The binder covers a mostly helical surface near the N-terminus of the exodeoxyribonuclease VII small subunit from Bacteroidales, where glutamates lie among polar, basic and a few hydrophobic side chains.

Target sequence: MEEDINKLTYSEAVGELEHIVQQMQSNDCSIDNLSKLTARSLQLLKVCKAKLTTTDEELKKILKELDDNK

Starting antibody Fv: VH: QVQLVESGAEVKKPGSSVKVSCKASGGRFRYFLISWVRQAPGRGLEWMGRFLVGDGEANYAQNFPGRVTITADKSTSTVYMELRSLTSDDTAVYYCARSLSRGAMYVWGQGTMVTVSS VL: AIRMTQSPSTLSASVGDRVTITCRASQTVEEKLAWYQQKPGKAPKLLIYDADLLISGVPSRFSGSGSGTEFTLTISSLQPDDFATYYCQQADSSGRWTFGQGTRLEIK

Predicted starting complex, target first:
């Protein structure tokens, strides 16, 4: 069952990515673990990209409202 | 490496409150998810709640209704857990731990003993 | 809240034995299940998360399996350092997490 990745916050995603990188760098990381961690890291990077895009669009909206009031 | 250092042991009277601190070093504190877990002497682990530092979001266990507040101070990289209306049943070691969103508590503080007695 | 029940509560075993500890959830937690080891006077130590992902530095004799409502922790060849109390912990998407009651693993 696929986890609802859309409910993760940016802070949660970055925190998990930090942990994943540390675990991937260990000498005892099995090929099966590496595969799972890689797949998870790609999901988390997608969340980070989406959250930044949403923030950028929200900022554009605020700037437009400021221009309209001038 | 991330480390979590908790405040010292406390002795409290029933009806009072306790506020335990958890100072983080290493890592990027604004992205931390911190859980608080307690353990009464001779008993099992009991999750109390979690706090997402960057977003200020908290989730609390249902068995502490209205008694727990978790906060953070980003300037000192410190998370606090306040437990109010203490009874002798609250005598326990209180741990802070850094969690993943998927629940894994992979870095733990050393624990803070809180003794509630008259 | 999701209740987590471990079995057995106490397990006696000898060095070299293969041991299995079971954890059952009252509702599905998917694969969001962690295992911890705790020795007296010390903080818990994470062994496994996401049901089967072994933390670096944890000996490979430890393994986890399961999904949904039933999970196991297996130690393939018990060592003296493995005598401790073990806890499972669920982390379902409600954000309200719970531990099992613990399994004390004793020397026989």
């Amino acid at each position: 069952m696929e986890e609802d990745i859309n409910k993760l916050t940016y802070s949660e995603a970055v925190g998990e990515l930090e942990h994943i990188v540390q675990q991937m760098q260990s000498n005892d990381c099995s090929i099966d673990n590496l595969s799972k961690l890689t797949a998870r890291s790609l999901q988390l990077l997608k969340v980070c990209k989406a959250k930044l895009t949403t923030t950028d669009e929200e900022l554009k909206k605020i700037l437009k409202e400021l221009d309209d009031n001038k | 490496q991330v480390q979590l250092v908790e405040s010292g042991a406390e002795v409290k009277k029933p009806g009072s409150s306790v506020k335990v601190s958890c100072k983080a070093s290493g890592g990027r504190f604004r992205y931390f998810l911190i859980s608080w877990v307690r353990q009464a002497p001779g008993r099992g682990l009991e999750w109390m709640g979690r706090f997402l530092v960057g977003d200020g979001e908290a989730n609390y266990a249902q068995n502490f209704p209205g008694r727990v507040t978790i906060t953070a101070d980003k300037s000192t990289s410190t998370v606090y857990m306040e437990l109010r209306s203490l009874t002798s049943d609250d005598t326990a070691v209180y741990y802070c731990a850094r969690s993943l969103s998927r629940g894994a508590m992979y870095v733990w503080g050393q624990g803070t003993m809180v003794t509630v007695s008259s | 809240a999701i209740r987590m029940t471990q079995s057995p509560s106490t397990l006696s075993a000898s060095v070299g034995d293969r041991v299995t500890i079971t954890c059952r959830a009252s509702q599905t937690v998917e694969e969001k299940l962690a295992w911890y080891q705790q020795k007296p006077g010390k903080a818990p130590k994470l062994l496994i998360y996401d049901a089967d992902l072994l933390i670096s530095g944890v000996p490979s004799r430890f393994s986890g399996s399961g999904s949904g409502t039933e999970f196991t922790l297996t130690i393939s060849s018990l060592q003296p350092d493995d005598f401790a109390t073990y806890y499972c912990q669920q982390a379902d998407s409600s954000g309200r997490w719970t531990f099992g009651q613990g399994t004390r693993l004793e020397i026989k």

Residues are numbered sequentially along each chain, not by an antibody convention. Every structure here is computed, and every outcome reflects a model's rating of the interface rather than a measurement. Each step modifies the parent sequence, meaning the best design so far, and is compared with it.

## Step 1

Q: What do heavy-chain G54→E and light-chain L54→M do? The glycine grazes target S11, and the leucine has a backbone hydrogen bond with target Q23.

A: The model finds binding about as likely as before, so the parent sequence stays. E54 still only grazes S11, while M54 keeps the Q23 bond and adds one to target N33. Losses elsewhere, including a salt bridge to target E3, may offset the gains.

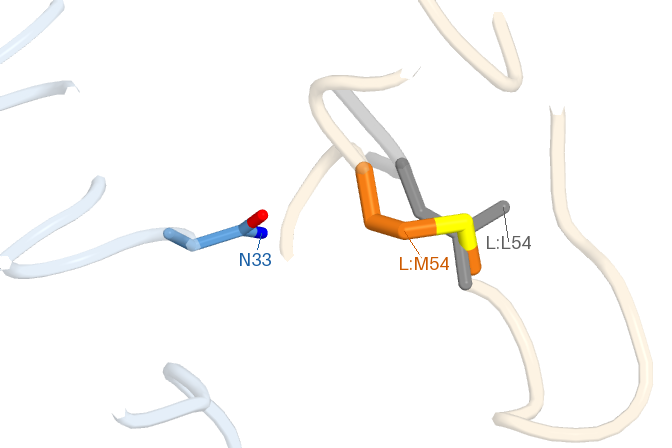
Light-chain L54→M near target N33, with the old side chain gray, the new one orange and target residues blue. The close-ups each come from a single predicted structure, whose polar contacts are dashed; the description keeps to bonds found in a majority of the models.

## Step 2

Q: Heavy-chain D55 hydrogen-bonds to target T9 and S11. What follows from D55→L, together with light-chain L54→D beside target Q23?

A: The pair is expected to hurt. The model cannot place the binder reliably, so new contacts are unknown. Leucine's side chain cannot hydrogen-bond, a plausible cause, though either change could be responsible.

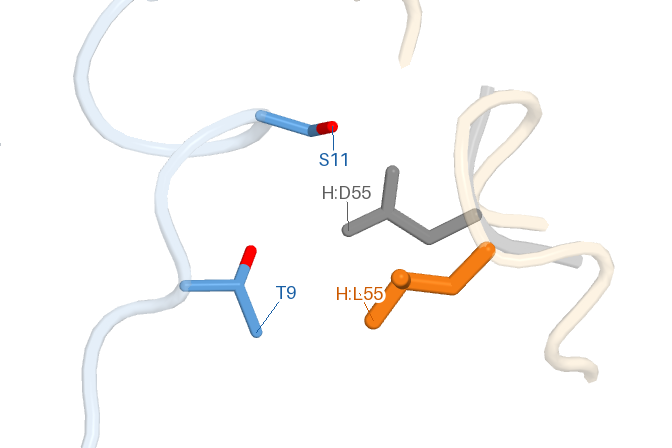
Heavy-chain D55→L with target T9 and S11.

## Step 3

Q: Heavy-chain L100 rests against target E16 and H19, and light-chain E30 against target M1. How do L100→G and E30→K fare?

A: This variant is less likely to bind, by the model, and its position is uncertain. Glycine probably leaves a gap and loosens CDR-H3, but the charge reversal may also contribute.

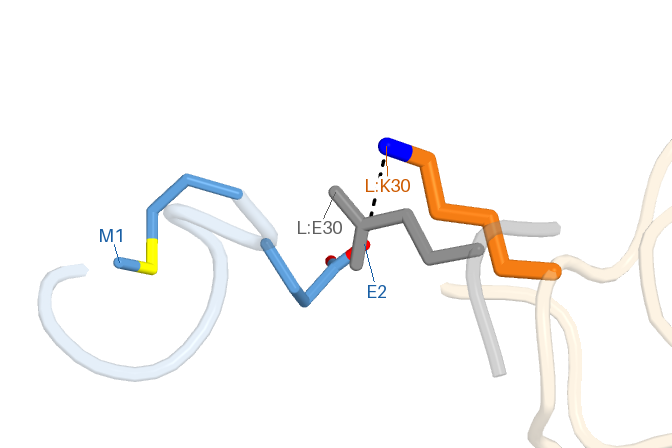
Light-chain E30→K with target M1 and E2.

## Step 4

Q: What if heavy-chain D55→Y alone replaces the aspartate bonded to target T9 and S11?

A: It is expected to hurt, and no dependable complex emerges. This isolates position 55: a compact carboxylate seems to suit the two target hydroxyls better than a bulky ring does.

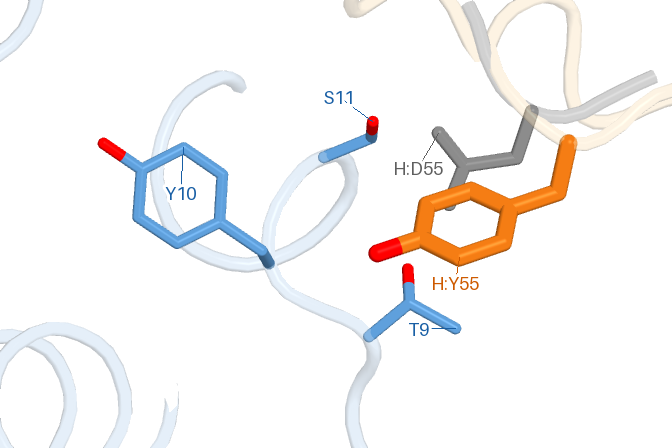
Heavy-chain D55→Y with target T9, Y10 and S11.

## Step 5

Q: What about heavy-chain D55→N and R102→Q with light-chain L53→I? On the target, D55 bonds to T9 and S11, R102 pairs with E3 near the like-charged R40, and L53 lies against N33 and K36.

A: By the model, binding becomes less likely, with no clear binding geometry. Neutralizing two side chains may weaken their polar contacts, and isoleucine's branching may fit differently.

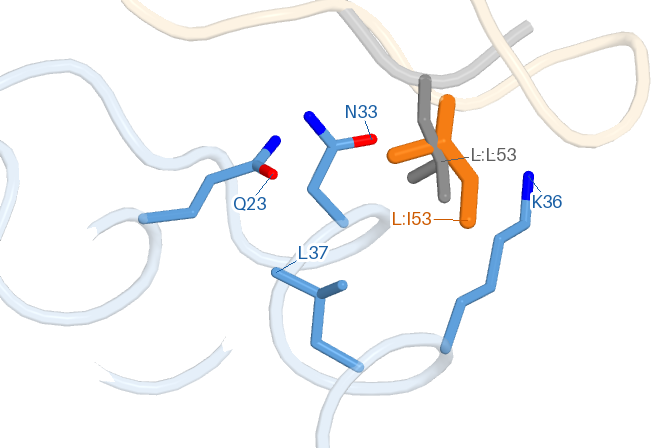
Light-chain L53→I with target Q23, N33, K36 and L37.

## Step 6

Q: How does the design respond to heavy-chain D55→P and R102→K plus light-chain L54→Y? The old residues meet target T9 and S11, E3 and R40, and Q23, respectively.

A: The combination is expected to hurt, and its contacts are unresolved. Lysine keeps the charge with less reach, while proline removes the hydrogen-bonding side chain, a likely cost given step 4.

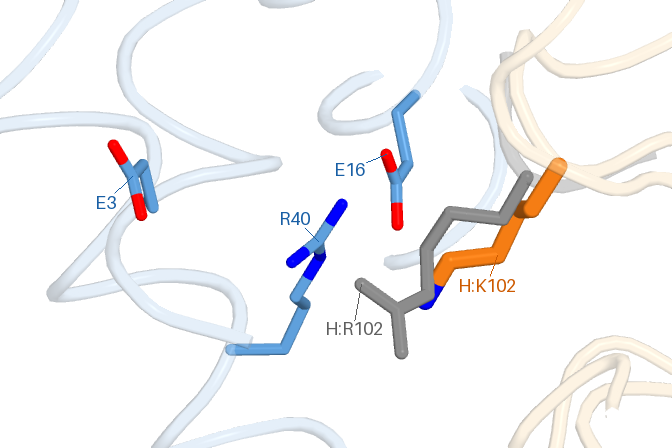
Heavy-chain R102→K with target E3, E16 and R40.

## Step 7

Q: Heavy-chain S101 touches target E12, and light-chain D52 forms a salt bridge with target K36. What comes of S101→N and D52→E?

A: The model rates binding as less likely and settles on no arrangement. Both changes lengthen a polar side chain, so fit may matter even where charge is preserved.

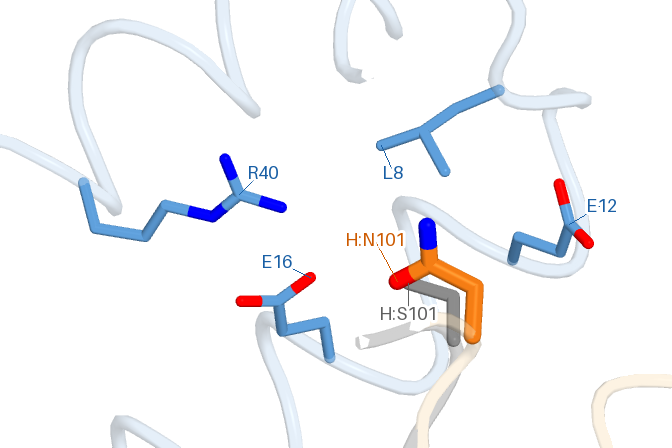
Heavy-chain S101→N with target L8, E12, E16 and R40.

## Step 8

Q: Heavy-chain R50 forms a salt bridge with target E12. What does R50→H do?

A: It is expected neither to help nor to hurt, and is not kept. Histidine has no consistent partner. Heavy-chain R102 switches from target E3 to D4, which light-chain K32 also pairs with, perhaps compensating.

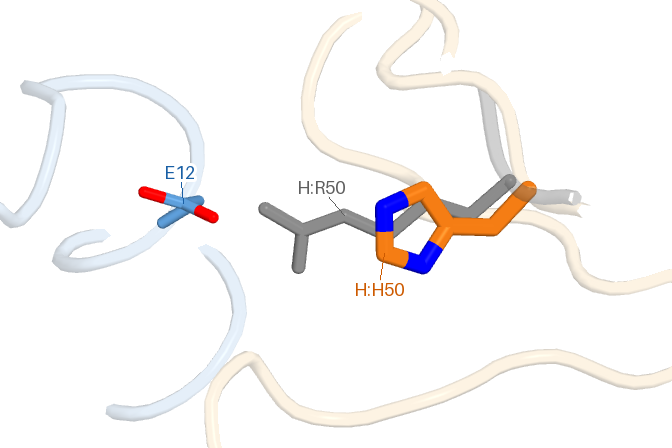
Heavy-chain R50→H with target E12.

## Step 9

Q: What happens with heavy-chain R98→V, S101→E and R102→T? The arginines pair with target E18 and E3, and the serine touches target E12.

A: Binding is far less likely, by the model, which offers no trustworthy placement. Removing two positive charges and adding a negative one probably sets CDR-H3 against this acidic surface.

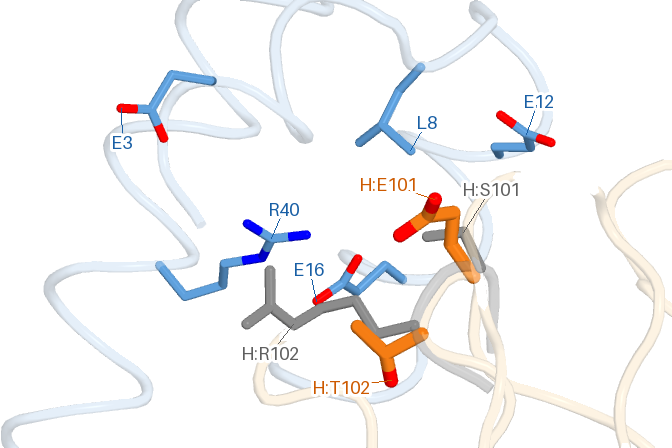
Heavy-chain S101→E and R102→T with target E3, L8, E12, E16 and R40.

## Step 10

Q: Heavy-chain Y31 covers target Y10, S11 and V14, while heavy-chain L52 meets target T9, S11 and E12. What is the effect of Y31→T and L52→Y?

A: They are expected to hurt badly, and the new interface is undefined. Threonine may be too small to replace the ring, and tyrosine too large for the leucine's space.

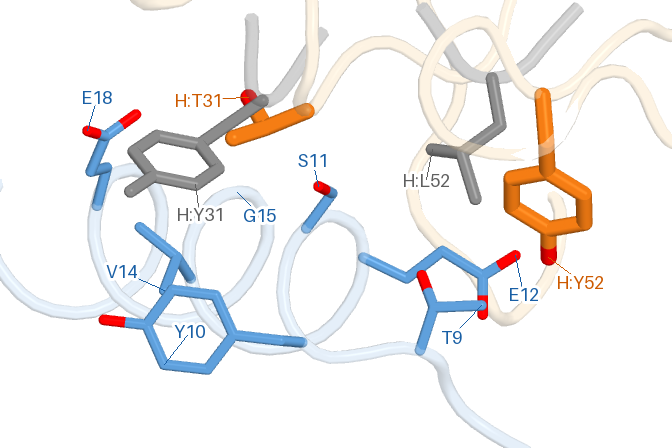
Heavy-chain Y31→T and L52→Y with target T9, Y10, S11, E12 and V14.

## Step 11

Q: Light-chain L53 lies against target N33 and K36. What does L53→F bring?

A: The variant is more likely to bind, by the model, and becomes the parent sequence. F53 contacts target N33 and L37, suggesting that the ring reaches a hydrophobic patch. Light-chain S56 also gains hydrogen bonds to target Q23, as light-chain Y49 loses its own.

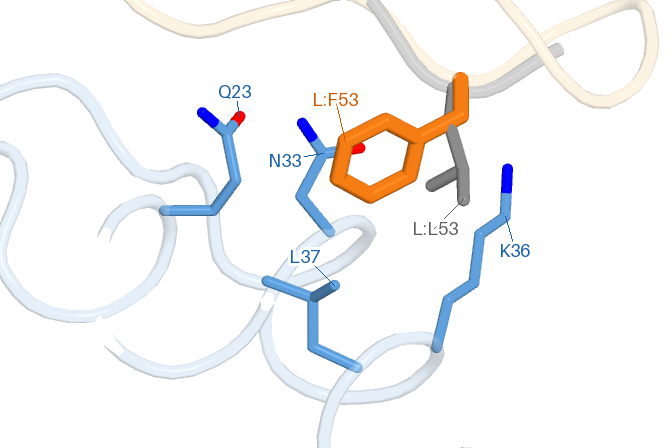
Light-chain L53→F with target Q23, N33, K36 and L37.

## Step 12

Q: In this parent sequence, heavy-chain R30 pairs with target E58. How does R30→L fare?

A: The modelled chance of binding hardly moves, and arginine stays. Leucine only brushes target S11, so the lost salt bridge appears to be worth little.

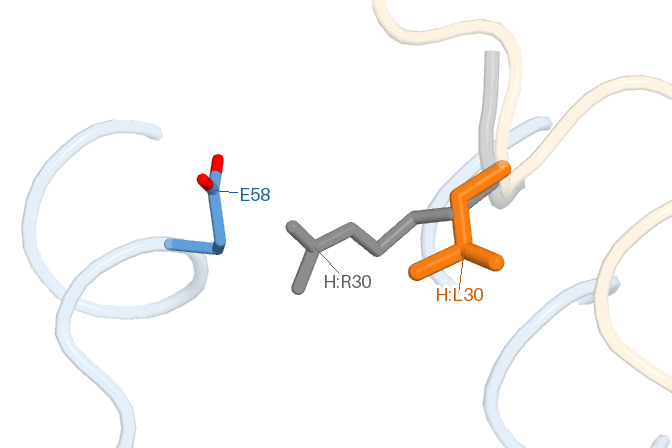
Heavy-chain R30→L with target E58.

## Step 13

Q: Heavy-chain S101 touches target E12, and heavy-chain R102 now leans on the like-charged target R40. What do S101→Y and R102→K do?

A: Together they are expected to hurt, leaving the binder's placement in doubt. Tyrosine may crowd the site, and lysine retains the positive charge without arginine's broad, flat tip.

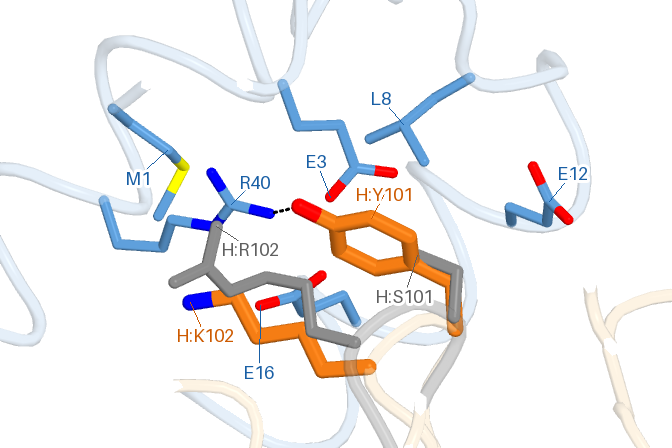
Heavy-chain S101→Y and R102→K with target E3, L8, E12, E16 and R40.

## Step 14

Q: What about heavy-chain S101→P with light-chain E30→Y? The serine touches target E12, and the glutamate sits near another acid, target D4.

A: The pair is expected to help, and both enter the parent sequence. P101 contacts target L8 as well as E12, while Y30 finds no lasting partner. Proline may add nonpolar contact and stiffen the loop, and losing the glutamate may ease repulsion. Their shares cannot be separated.

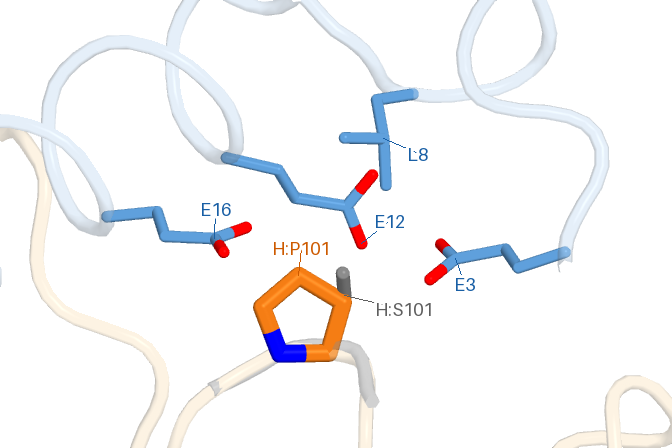
Heavy-chain S101→P with target E3, L8, E12 and E16.

## Step 15

Q: Light-chain Y49, a framework residue, rests on target H19 and hydrogen-bonds to it. What follows from Y49→T?

A: By the model, the variant is less likely to bind. Threonine makes no regular contact, presumably being too short to reach H19. Heavy-chain contacts with target D56 and E58 also disappear.

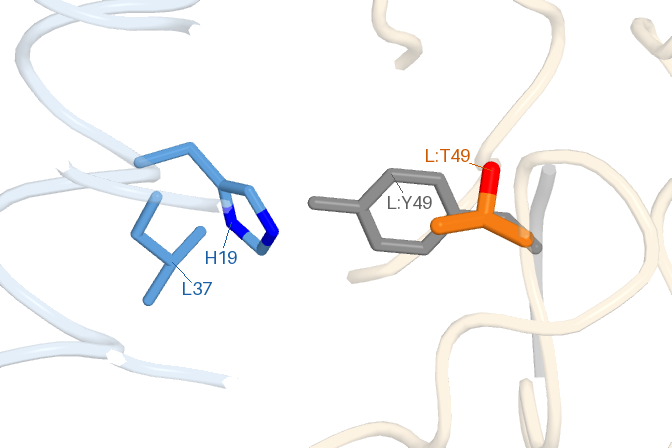
Light-chain Y49→T with target H19 and L37.

## Step 16

Q: How do heavy-chain L52→Y and R98→Y fare with light-chain S56→N? On the target, L52 touches T9 and E12, R98 pairs with E18, and S56 hydrogen-bonds to Q23.

A: They are expected to hurt greatly, and no reliable structure results. Crowding at 52 and the lost salt bridge would echo steps 10 and 9, though neither is tested alone.

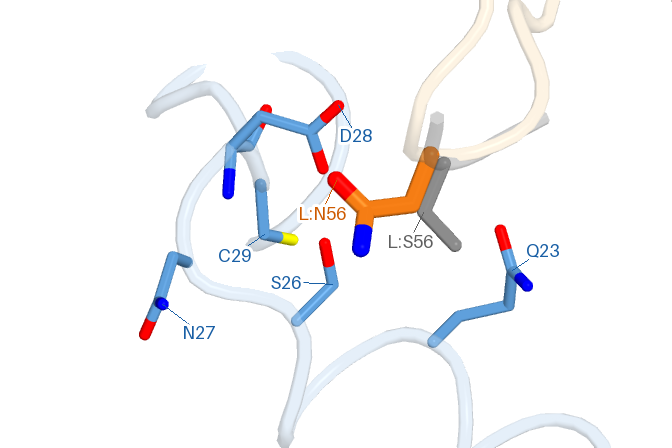
Light-chain S56→N, laid onto the parent sequence's pose, with target Q23, S26, N27, D28 and C29.

## Step 17

Q: What comes of heavy-chain R98→H and P101→W with light-chain F53→H? The old residues meet target E18, L8 and E12, and N33 and L37, respectively.

A: The model makes binding much less likely and cannot locate the binder with confidence. Histidine, mostly neutral yet polar, probably replaces neither arginine's charge nor phenylalanine's hydrophobic face, and tryptophan may be too bulky.

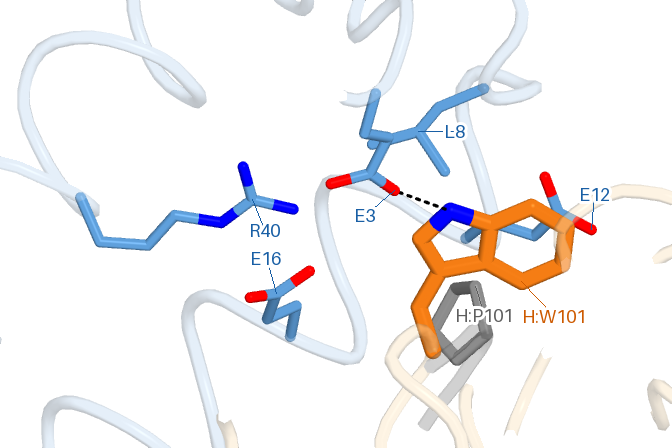
Heavy-chain P101→W with target E3, L8, E12, E16 and R40.

## Step 18

Q: What do light-chain K32→R, I55→E and W97→S do? K32 touches target E3, I55 skims target H19 and Q23, and W97 has no consistent target contact.

A: The set is expected to help and is carried forward. E55 hydrogen-bonds to H19 and Q23, R32 only grazes E3, and S97 still lacks a partner. Heavy-chain R50 and R102 regain salt bridges with target E12 and E3, while light-chain Y49 loses its hydrogen bond to H19. Matching glutamate to polar partners is a plausible reason for the gain, but no variant isolates it.

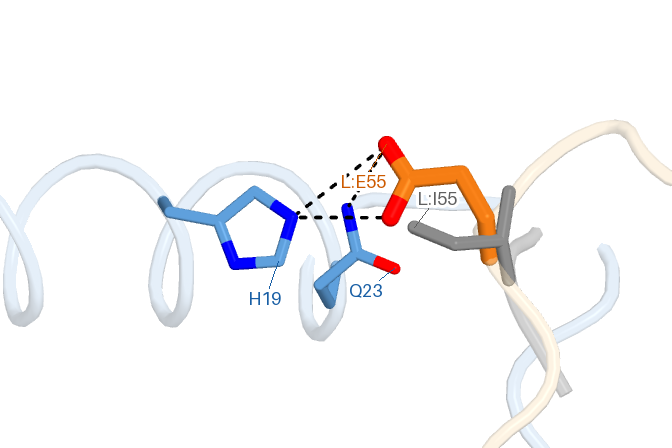
Light-chain I55→E with target H19 and Q23.

## The resulting design

The best design carries heavy-chain S101→P and light-chain E30→Y, K32→R, L53→F, I55→E and W97→S. By the model, it is far more likely to bind than the starting design, although confidence in its predicted interface is only moderate.

Final sequence: VH: QVQLVESGAEVKKPGSSVKVSCKASGGRFRYFLISWVRQAPGRGLEWMGRFLVGDGEANYAQNFPGRVTITADKSTSTVYMELRSLTSDDTAVYYCARSLPRGAMYVWGQGTMVTVSS VL: AIRMTQSPSTLSASVGDRVTITCRASQTVYERLAWYQQKPGKAPKLLIYDADFLESGVPSRFSGSGSGTEFTLTISSLQPDDFATYYCQQADSSGRSTFGQGTRLEIK

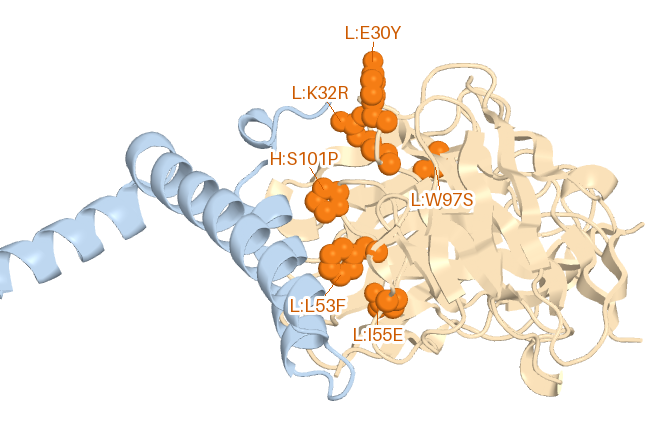
The whole final complex, with the target pale blue, the binder pale orange and side chains that differ from the start as orange spheres.

## What this target wants

Along the target's acidic stretch, the predictions favor a positively charged heavy chain, with R98 facing target E18 and R102 facing target E3. They also favor heavy-chain Y31 over target Y10 and V14, and modest nonpolar side chains at heavy-chain L52, L100 and P101. These preferences are inferred from combined changes. The case for heavy-chain D55, a short hydrogen-bond acceptor beside target T9 and S11, is more direct.

On the light chain, single changes support aromatic rings at 53, against target L37, and at 49, against target H19. The best model also has hydrogen-bonding side chains at light-chain E55 and S56 around target Q23.

The predictions argue against making CDR-H3 more acidic, putting large rings at heavy-chain 52, 55 or 101, and shrinking the contacting tyrosines at heavy-chain 31 and light-chain 49. Not every salt bridge appears essential, since heavy-chain R30→L and R50→H each remove one with little predicted effect.